Scientist: The target is the bacterial UPF0235 protein Sthe_1691, and the binder is an antibody Fv.

Target sequence: MIDELTLRQTADGTQVTVRVTPRASRTQVDGVADGALRVRLAAPPVEGAANRALTEFLANLLRLPKRDVELVAGARGRQKTVLLRGLTPADVSERLTAALER

Starting binder: VH: EVQLVESGGGLVKPGGSLRLSCAASGFTFSSYAMHWVRQTPEKRLEWVATILATGDDTYFPDSVKGRFTISRDNAKNSLYLQMNSLRAEDTAVYYCARFDPFKIEGSHPKMHVWGQGTTVTVSS VL: DIVMTQTPLSLSVTPGQPASISCKSSQRLVNLLGYRALNWYLQKPGQSPQLLIYHASKRASGVPDRFSGSGSGTDFTLKISRVEAEDVGVYYCMQHLTRFKTFGGGTKVEIK

A model of the two together, with the target as the first chain:
């Protein structure tokens, strides 16, 4: 069953829910579940390391400065809410499309 | 009411240049990626340019890359296509368009909007 | 480049009868973001194209339920269960899996 990614417009940018799997061999996007972006992280399951790996991965993926990728909820869990500052949902959609072309 | 109105088409010689404009109204223009799509005399549709809402990213197919540029003025709700080094195969009706390929806020998609088109003829 | 092949090129239909249009892509149109990146458009005579179906099977607002889309992978179909006079025009599929959008060649639908 295919579940579509949900993006949320806010005053400061776009929010996306991310579901993280740590201890992966490679960091990569791994699909969508319940509207959340699934991300495998090549990082240990240690809160600070996983959170930093996630925000850096998303910043690189979406070509944003690291400071514009902010974890706004879920610091201690596998389901996280990330704010992508300065991007509209349409911009996020197009940048994700470009990043996942391969 | 959401509207896109193209202008600037006309007859131009091969090798010439032309600038198309698209005036947007009825929606928050600065919140949307915008596109140009052309329709050839054979009725084929070809995407020719995309610009993201911020204006920072642009994309083109190989057929026009290096000859066309796309820009926007969000303060004037206006989209532009600068066409240089025009060729006979660039003859088409040019549409500006708003697309949204992803689901936003659980309910999707936002309405796709096409303008009425402006005709470009490249002929000796 | 993702090539979109549409068949038939034209279709002449008795009013009230079904119609079916095929669109085949050179690559699978499902991505990791969970949708089939295939839209259908109708261009009625003298008009700009208008969206009928998005994400392979979802009807756009105001589109009658006699229009349905299906398919997966590389093979997609638009069906009109009962063709009406207002359905005349050229139908196009479009892929948007990548930033480089491409259209099928079009299918002209006429009433006999």
């Amino acid at each position: 069953m295919i579940d579509e990614l949900t993006l949320r417009q806010t005053a400061d940018g776009t929010q996306v829910t991310v579901r993280v799997t740590p201890r992966a061999s490679r960091t990569q996007v791994d699909g969508v579940a319940d509207g959340a972006l699934r991300v495998r992280l090549a990082a240990p399951p240690v809160e600070g390391a996983a959170n930093r790996a996630l925000t850096e991965f998303l910043a690189n993926l979406l070509r944003l400065p690291k400071r514009d990728v902010e974890l706004v909820a879920g610091a201690r869990g596998r389901q996280k809410t990330v704010l992508l500052r300065g991007l509209t949902p349409a911009d996020v959609s197009e940048r994700l499309t470009a990043a996942l072309e391969r | 009411e959401v509207q896109l109105v193209e202008s600037g088409g006309g007859l131009v010689k091969p090798g010439g240049s032309l600038r198309l404009s698209c005036a947007a109204s009825g929606f928050t223009f600065s919140s949307y990626a915008m596109h140009w799509v052309r329709q050839t005399p054979e009725k084929r549709l070809e995407w020719v340019a995309t610009i993201l809402a911020t204006g920072d990213d642009t994309y083109f197919p190989d057929s026009v890359k290096g000859r066309f540029t796309i820009s926007r003025d969000n303060a004037k709700n206006s989209l532009y296509l600068q066409m240089n080094s025009l060729r006979a195969e660039d003859t088409a009706v040019y549409y500006c368009a708003r697309f949204d390929p992803f689901k936003i806020e659980g309910s999707h998609p936002k309405m796709h909007v096409w303008g009425q088109g402006t005709t470009v003829t490249v002929s000796s | 480049d993702i090539v979109m092949t549409q068949t038939p090129l034209s279709l002449s239909v008795t009013p009230g009868q079904p119609a079916s249009i095929s669109c085949k892509s050179s690559q699978r149109l499902v991505n990791l973001l969970g949708y089939r990146a295939l839209n259908w458009y109708l261009q009625k005579p003298g008009q700009s194209p208008q969206l009928l179906i998005y994400h392979a099977s979802k009807r756009a607002s105001g589109v009658p339920d006699r229009f349905s889309g299906s398919g997966s992978g590389t093979d997609f179909t638009l069906k009109i269960s009962r063709v009406e006079a207002e359905d005349v025009g050229v139908y196009y599929c479009m892929q948007h899996l990548t930033r480089f959008k491409t259209f099928g060649g079009g299918t002209k639908v006429e009433i006999k």

Where is the site?

Colleague: It spans the target's C-terminal helix, around Pro89 to Leu100, and nearby strands and loops. Binder residues carry H: or L: for the heavy or light chain, while target residues have no prefix. Numbering is sequential along each chain. All structures and effects on binding here come from prediction, not from experiments.

Scientist: What happens with H:T54Y and L:L32Y together?

Colleague: H:Thr54 grazes Gly86 and Asp91, and L:Leu32 brushes Val29, Gly31 and Val32. Predicted affinity decreases sharply. The variant has no reliable placement, so neither tyrosine can be singled out.

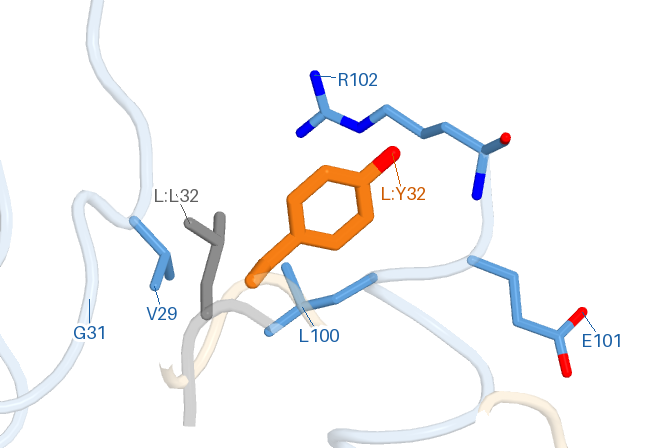
L:L32Y, old side chain gray and new orange, with target residues including Val29, Gly31 and Leu100 in blue. Throughout, dashed lines are the polar contacts of just the one model drawn; some don't hold up in repeat predictions, and the text doesn't count them.

Scientist: And L:L33V alone?

Colleague: L:Leu33 rests against Val32 and Leu100. Computed binding goes down. Valine keeps both partners, though its shorter side chain may fill this hydrophobic patch less well.

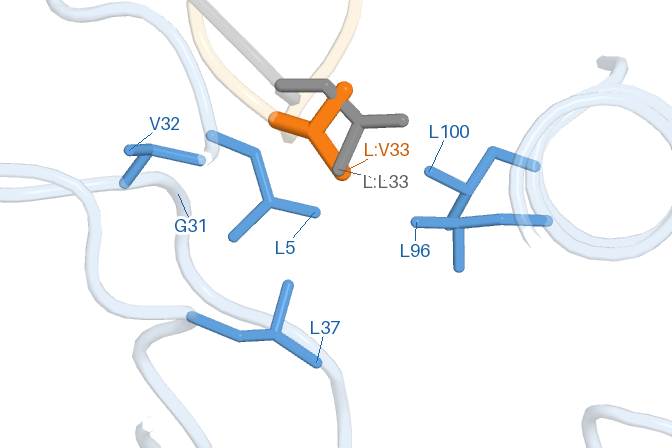
L:L33V with target Val32, Leu37, Leu96 and Leu100.

Scientist: What about H:D57S, H:Y59H and H:G106A?

Colleague: H:Asp57 forms salt bridges with Arg63 and Arg95, H:Tyr59 skims Arg63 and Glu94, and H:Gly106 has no lasting contact. The variant is predicted to bind much worse. Its position is uncertain; losing the negative charge is a possible cause, but that mutation is not isolated.

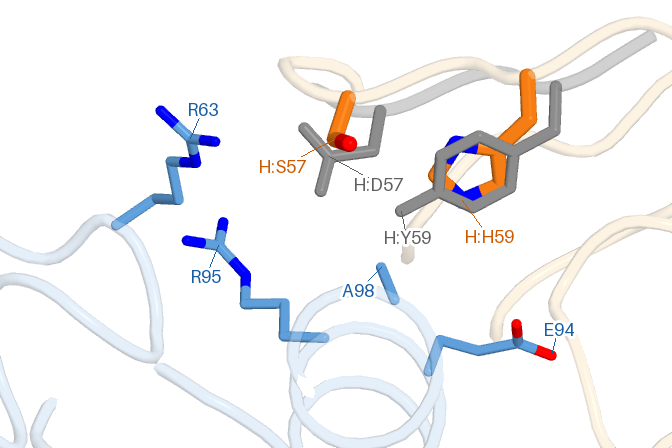
H:D57S and H:Y59H with target Arg63, Glu94 and Arg95.

Scientist: How do H:F102L, L:V30Y and L:L33H fare?

Colleague: H:Phe102 lies against Ser93 and L:Leu33 against Val32 and Leu100, while L:Val30 has no regular partner. Predicted affinity is far lower. No dependable arrangement emerges, so disrupted hydrophobic packing is only a guess.

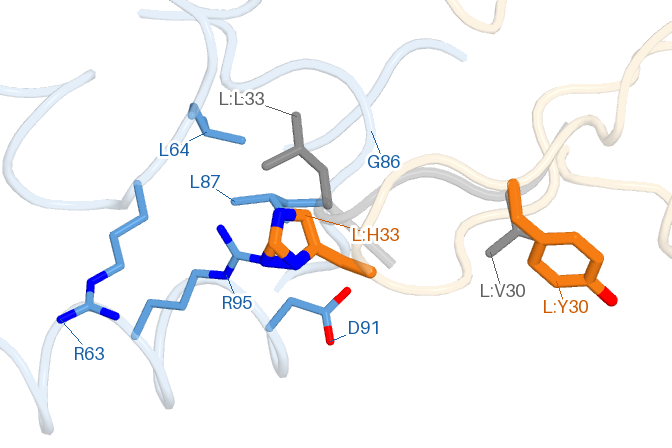
L:L33H and L:V30Y with target Arg63, Asp91 and Arg95, the old binder overlaid on the new pose.

Scientist: What does L:R99N do?

Colleague: L:Arg99 contacts Ala98 and holds Glu101 through packing, a salt bridge and a backbone hydrogen bond. Computed binding is about unchanged. Asparagine retains only the backbone bond, suggesting the salt bridge is dispensable. The starting design remains the parent sequence.

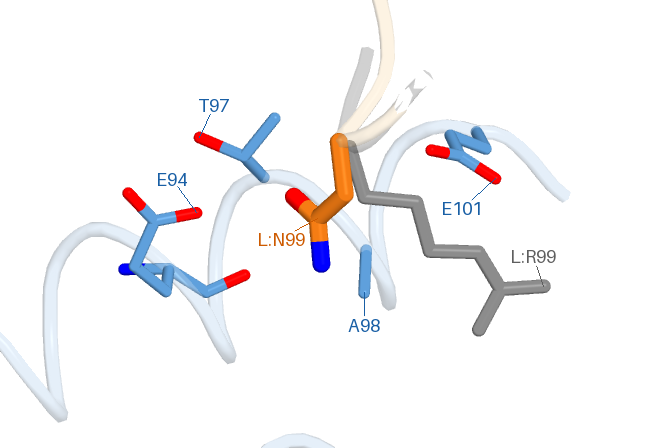
L:R99N with target Ala98 and Glu101.

Scientist: And H:A53S?

Colleague: H:Ala53 sits against Thr88, its backbone hydrogen-bonded to Asp91. Predicted affinity increases greatly, and this becomes the parent sequence. Serine keeps those contacts and adds hydrogen bonds to both residues, probably because its hydroxyl reaches them with little added bulk. Elsewhere, H:Phe102 gains packing with Leu7 and Leu96 and a backbone bond to Ser93, while L:His55 loses its bond to Glu4.

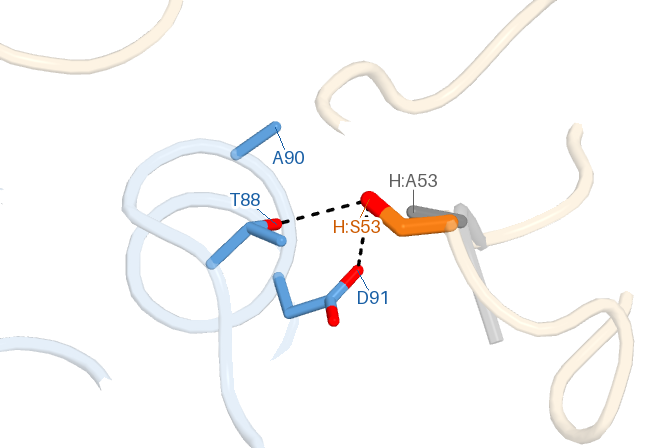
H:A53S with target Thr88, Ala90 and Asp91.

Scientist: What about its neighbour, with H:L52F?

Colleague: H:Leu52 nestles against Asp91 and Glu94. The mutation is computed to be strongly unfavorable. Phenylalanine contacts Glu94 and Arg95 instead, so the ring may not fit the leucine's spot on the helix.

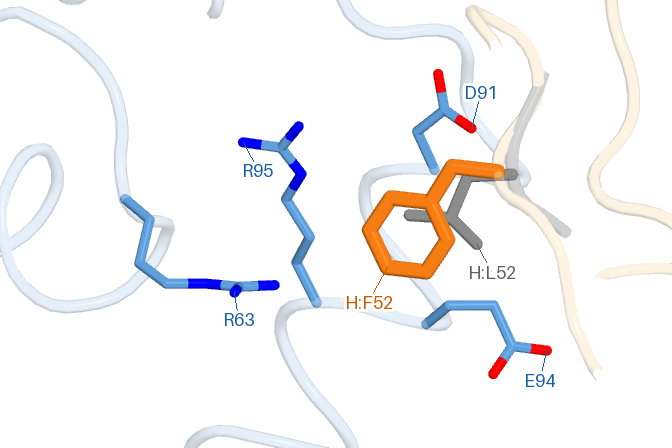
H:L52F with target Asp91, Glu94 and Arg95.

Scientist: Suppose H:S53Q is paired with L:H96S?

Colleague: H:Ser53 bonds to Thr88 and Asp91, and L:His96 just reaches Thr97. Computed binding goes down steeply, with no trustworthy geometry. Glutamine may be too long for the serine's niche, though either mutation could contribute.

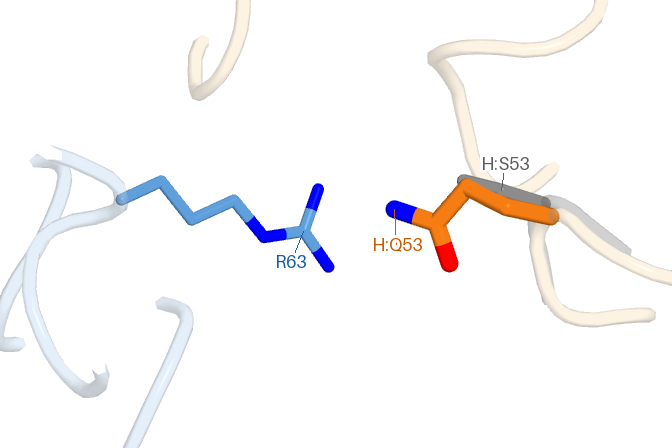
H:S53Q with target Arg63, the old binder overlaid on the new pose.

Scientist: How about H:Y59A, L:L33F and L:H96I?

Colleague: H:Tyr59 lightly touches Glu94 and Ala98, L:Leu33 now covers Val32, Leu96 and Leu100, and L:His96 grazes Thr97. Predicted affinity is much lower. L:Phe33 adds Leu37 and L:Ile96 still grazes Thr97, but H:Ala59 loses contact and H:Phe102 loses its Ser93 bond. These changes identify no single cause.

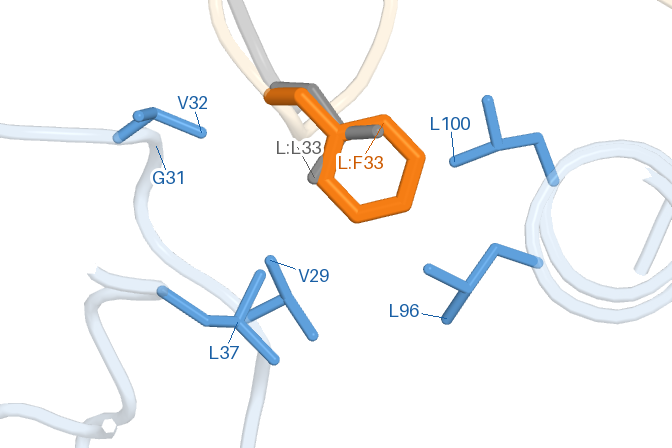
L:L33F with target Val32, Leu37, Leu96 and Leu100.

Scientist: What follows from H:S53N with H:D57R?

Colleague: H:Ser53 engages Thr88 and Asp91, and H:Asp57 pairs with Arg95. This variant is predicted to bind far worse. The binder shifts, and H:Asn53 leaves Thr88, contacting Gly86, Asp91 and Arg95. H:Arg57 lies against Arg63, where like charges plausibly repel.

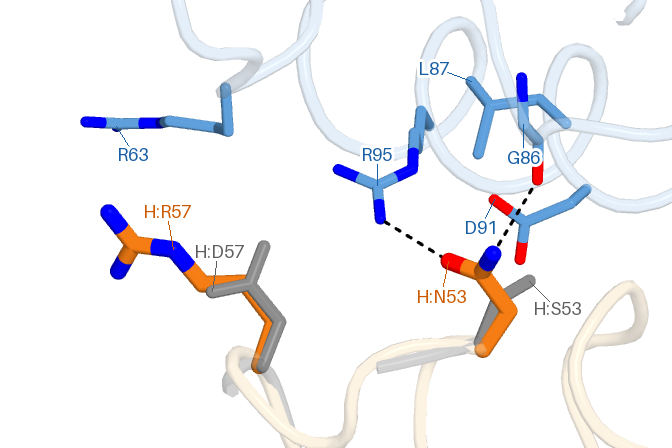
H:S53N and H:D57R with target Arg63, Gly86, Asp91 and Arg95, the old binder overlaid on the new pose.

Scientist: And H:A33D, H:S53R and L:L32F?

Colleague: H:Ala33 brushes Ala90 and Glu94, and H:Ser53 holds Thr88 and Asp91. L:Leu32 leans on Val29 and shares a backbone bond with Gly31. Predicted affinity decreases greatly. In a shifted pose, H:Asp33 approaches Glu94, H:Arg53 approaches Arg63 and Arg95, and L:Phe32 meets Leu100. Charge repulsion may explain why H:Leu52's packing and H:Asp57's bridge to Arg95 disappear.

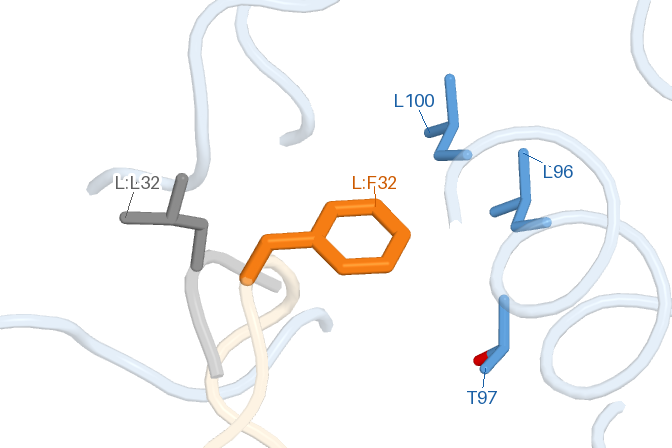
L:L32F with target Leu96, Thr97 and Leu100, the old binder overlaid on the new pose.

Scientist: What does H:P101K change?

Colleague: H:Pro101, in CDR-H3, rests on Pro89 and Ala90. Predicted affinity stays about level, and the parent sequence is retained. Lysine hydrogen-bonds to Thr97 and H:Ser31 to Gln9, while H:Phe102 loses its Ser93 bond, so gains and losses may cancel.

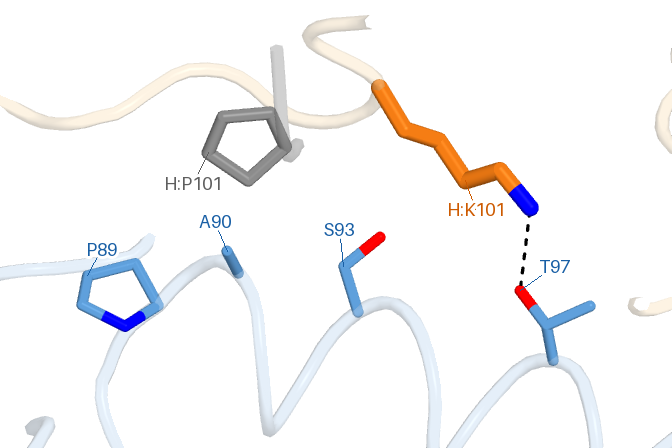
H:P101K with target Pro89, Ala90, Ser93 and Thr97.

Scientist: What about L:L32F with L:H96S?

Colleague: L:Leu32 contacts Val29 and the Gly31 backbone, and L:His96 skims Thr97. The pair is computed to be highly unfavorable. L:Phe32 lies against Val29, Ala99 and Leu100 without the Gly31 bond, and L:Ser96 has no stable partner. The binder moves, separating H:Ser53 from Thr88. The ring may force that shift, but L:H96S could also be responsible.

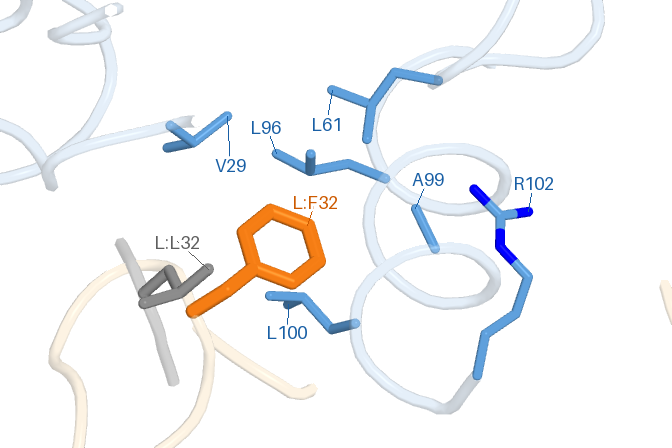
L:L32F with target Val29, Ala99 and Leu100.

Scientist: How do H:H108G and L:L97K fare?

Colleague: H:His108 has no persistent target contact, and L:Leu97 just reaches Thr97. Computed binding goes up, and both mutations enter the parent sequence. H:Gly108 still lacks a partner, while L:Lys97 grazes Thr97 and Glu101. Attraction to Glu101 or altered loop flexibility might help, but the contacts do not really explain the gain.

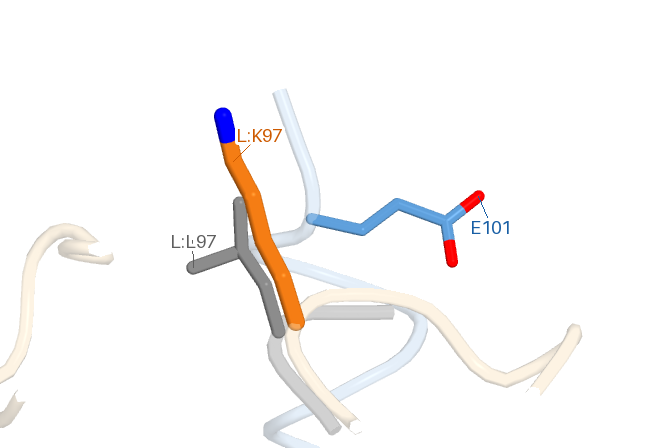
L:L97K with target Glu101.

Scientist: And H:S53G?

Colleague: H:Ser53 still lies against Thr88 and bonds to it and Asp91. Predicted affinity is far lower. Glycine keeps only the backbone bond to Asp91, and H:Phe102 loses its Ser93 bond. This single mutation supports the inference that the serine side chain matters, beyond simply being small.

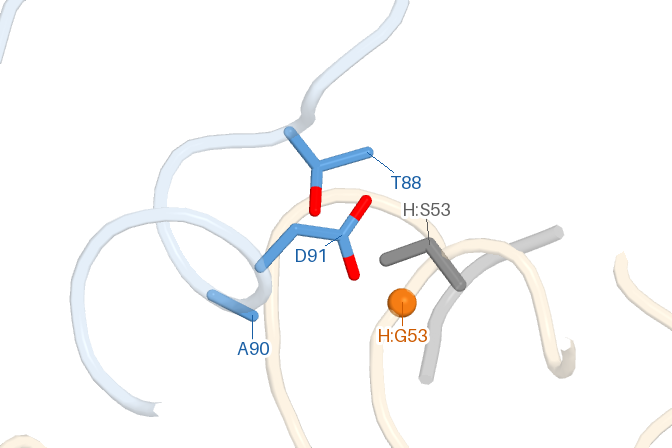
H:S53G with target Thr88, Ala90 and Asp91.

Scientist: What happens with H:P101F, H:K110R and L:L32K?

Colleague: H:Pro101 rests on Pro89 and Ala90, H:Lys110 pairs with Glu4, and L:Leu32 now only brushes Val29, Asp30, Gly31 and Leu100. The variant is predicted to bind better and becomes the parent sequence. H:Phe101 skims Ser93 and Glu94, and H:Arg110 keeps the salt bridge. L:Lys32 lies along Leu100 and bonds to the backbones of Gly31 and Arg102. L:Tyr35 gains contacts with Glu4 and Leu5, while H:Phe102's Ser93 bond and L:Lys58's Glu4 bridge are lost. Lysine's flexible stem and polar tip may suit the helix end, but no mutation can take sole credit.

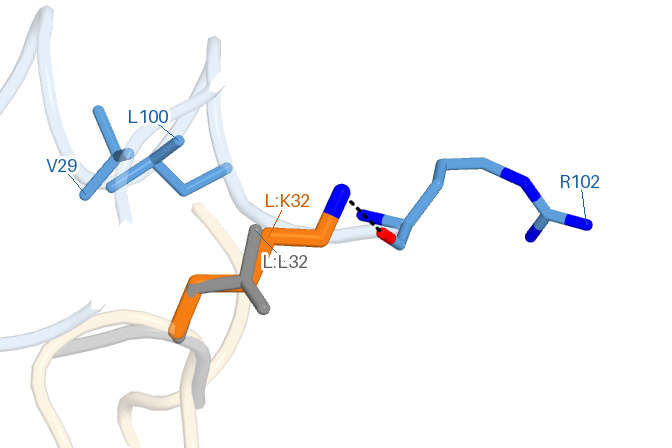
L:L32K with target Val29, Leu100 and Arg102.

Scientist: Which design is best overall?

Colleague: The one carrying H:A53S, H:P101F, H:H108G, H:K110R, L:L32K and L:L97K. Its predicted affinity is far higher than the starting design's, and its interface is modelled with confidence.

Its sequence: VH: EVQLVESGGGLVKPGGSLRLSCAASGFTFSSYAMHWVRQTPEKRLEWVATILSTGDDTYFPDSVKGRFTISRDNAKNSLYLQMNSLRAEDTAVYYCARFDFFKIEGSGPRMHVWGQGTTVTVSS VL: DIVMTQTPLSLSVTPGQPASISCKSSQRLVNKLGYRALNWYLQKPGQSPQLLIYHASKRASGVPDRFSGSGSGTDFTLKISRVEAEDVGVYYCMQHKTRFKTFGGGTKVEIK

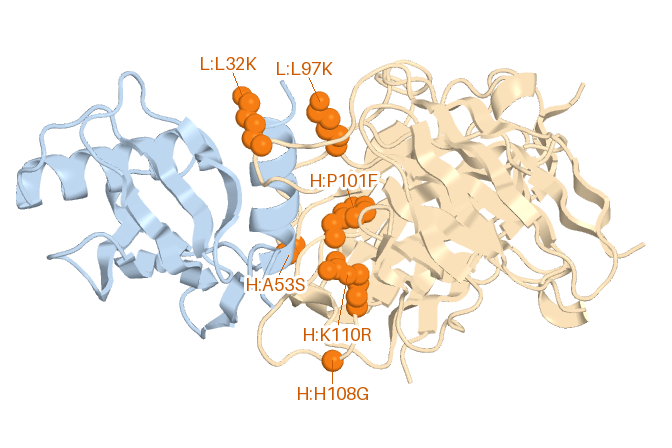
The whole final complex, target pale blue and binder pale orange, with side chains that differ from the start as orange spheres.

Scientist: So what does this target want from a binder?

Colleague: The predictions most clearly favor a small hydroxyl at H:Ser53 for Thr88 and Asp91, with H:Leu52 against the helix and L:Leu33 on Val32 and Leu100. The favored interface also places aromatic H:Phe102 against Leu5, Leu7 and Leu96, and bonds the CDR-H3 backbone to Leu7. Its charges are complementary: H:Asp57 meets Arg63 and Arg95, H:Glu105 meets Arg8, H:Arg110 meets Glu4, and L:Lys101 meets Glu94, though none is varied alone. L:Arg99 and H:Pro101 appear more tolerant of replacement.

The predictions argue against replacing H:Leu52 with phenylalanine, shortening L:Leu33 or removing the H:Ser53 side chain. With less certainty, since the mutations come in combinations, they also disfavor larger residues in place of H:Ser53, aromatic rings in place of L:Leu32, and like charges facing Arg63, Arg95 or Glu94.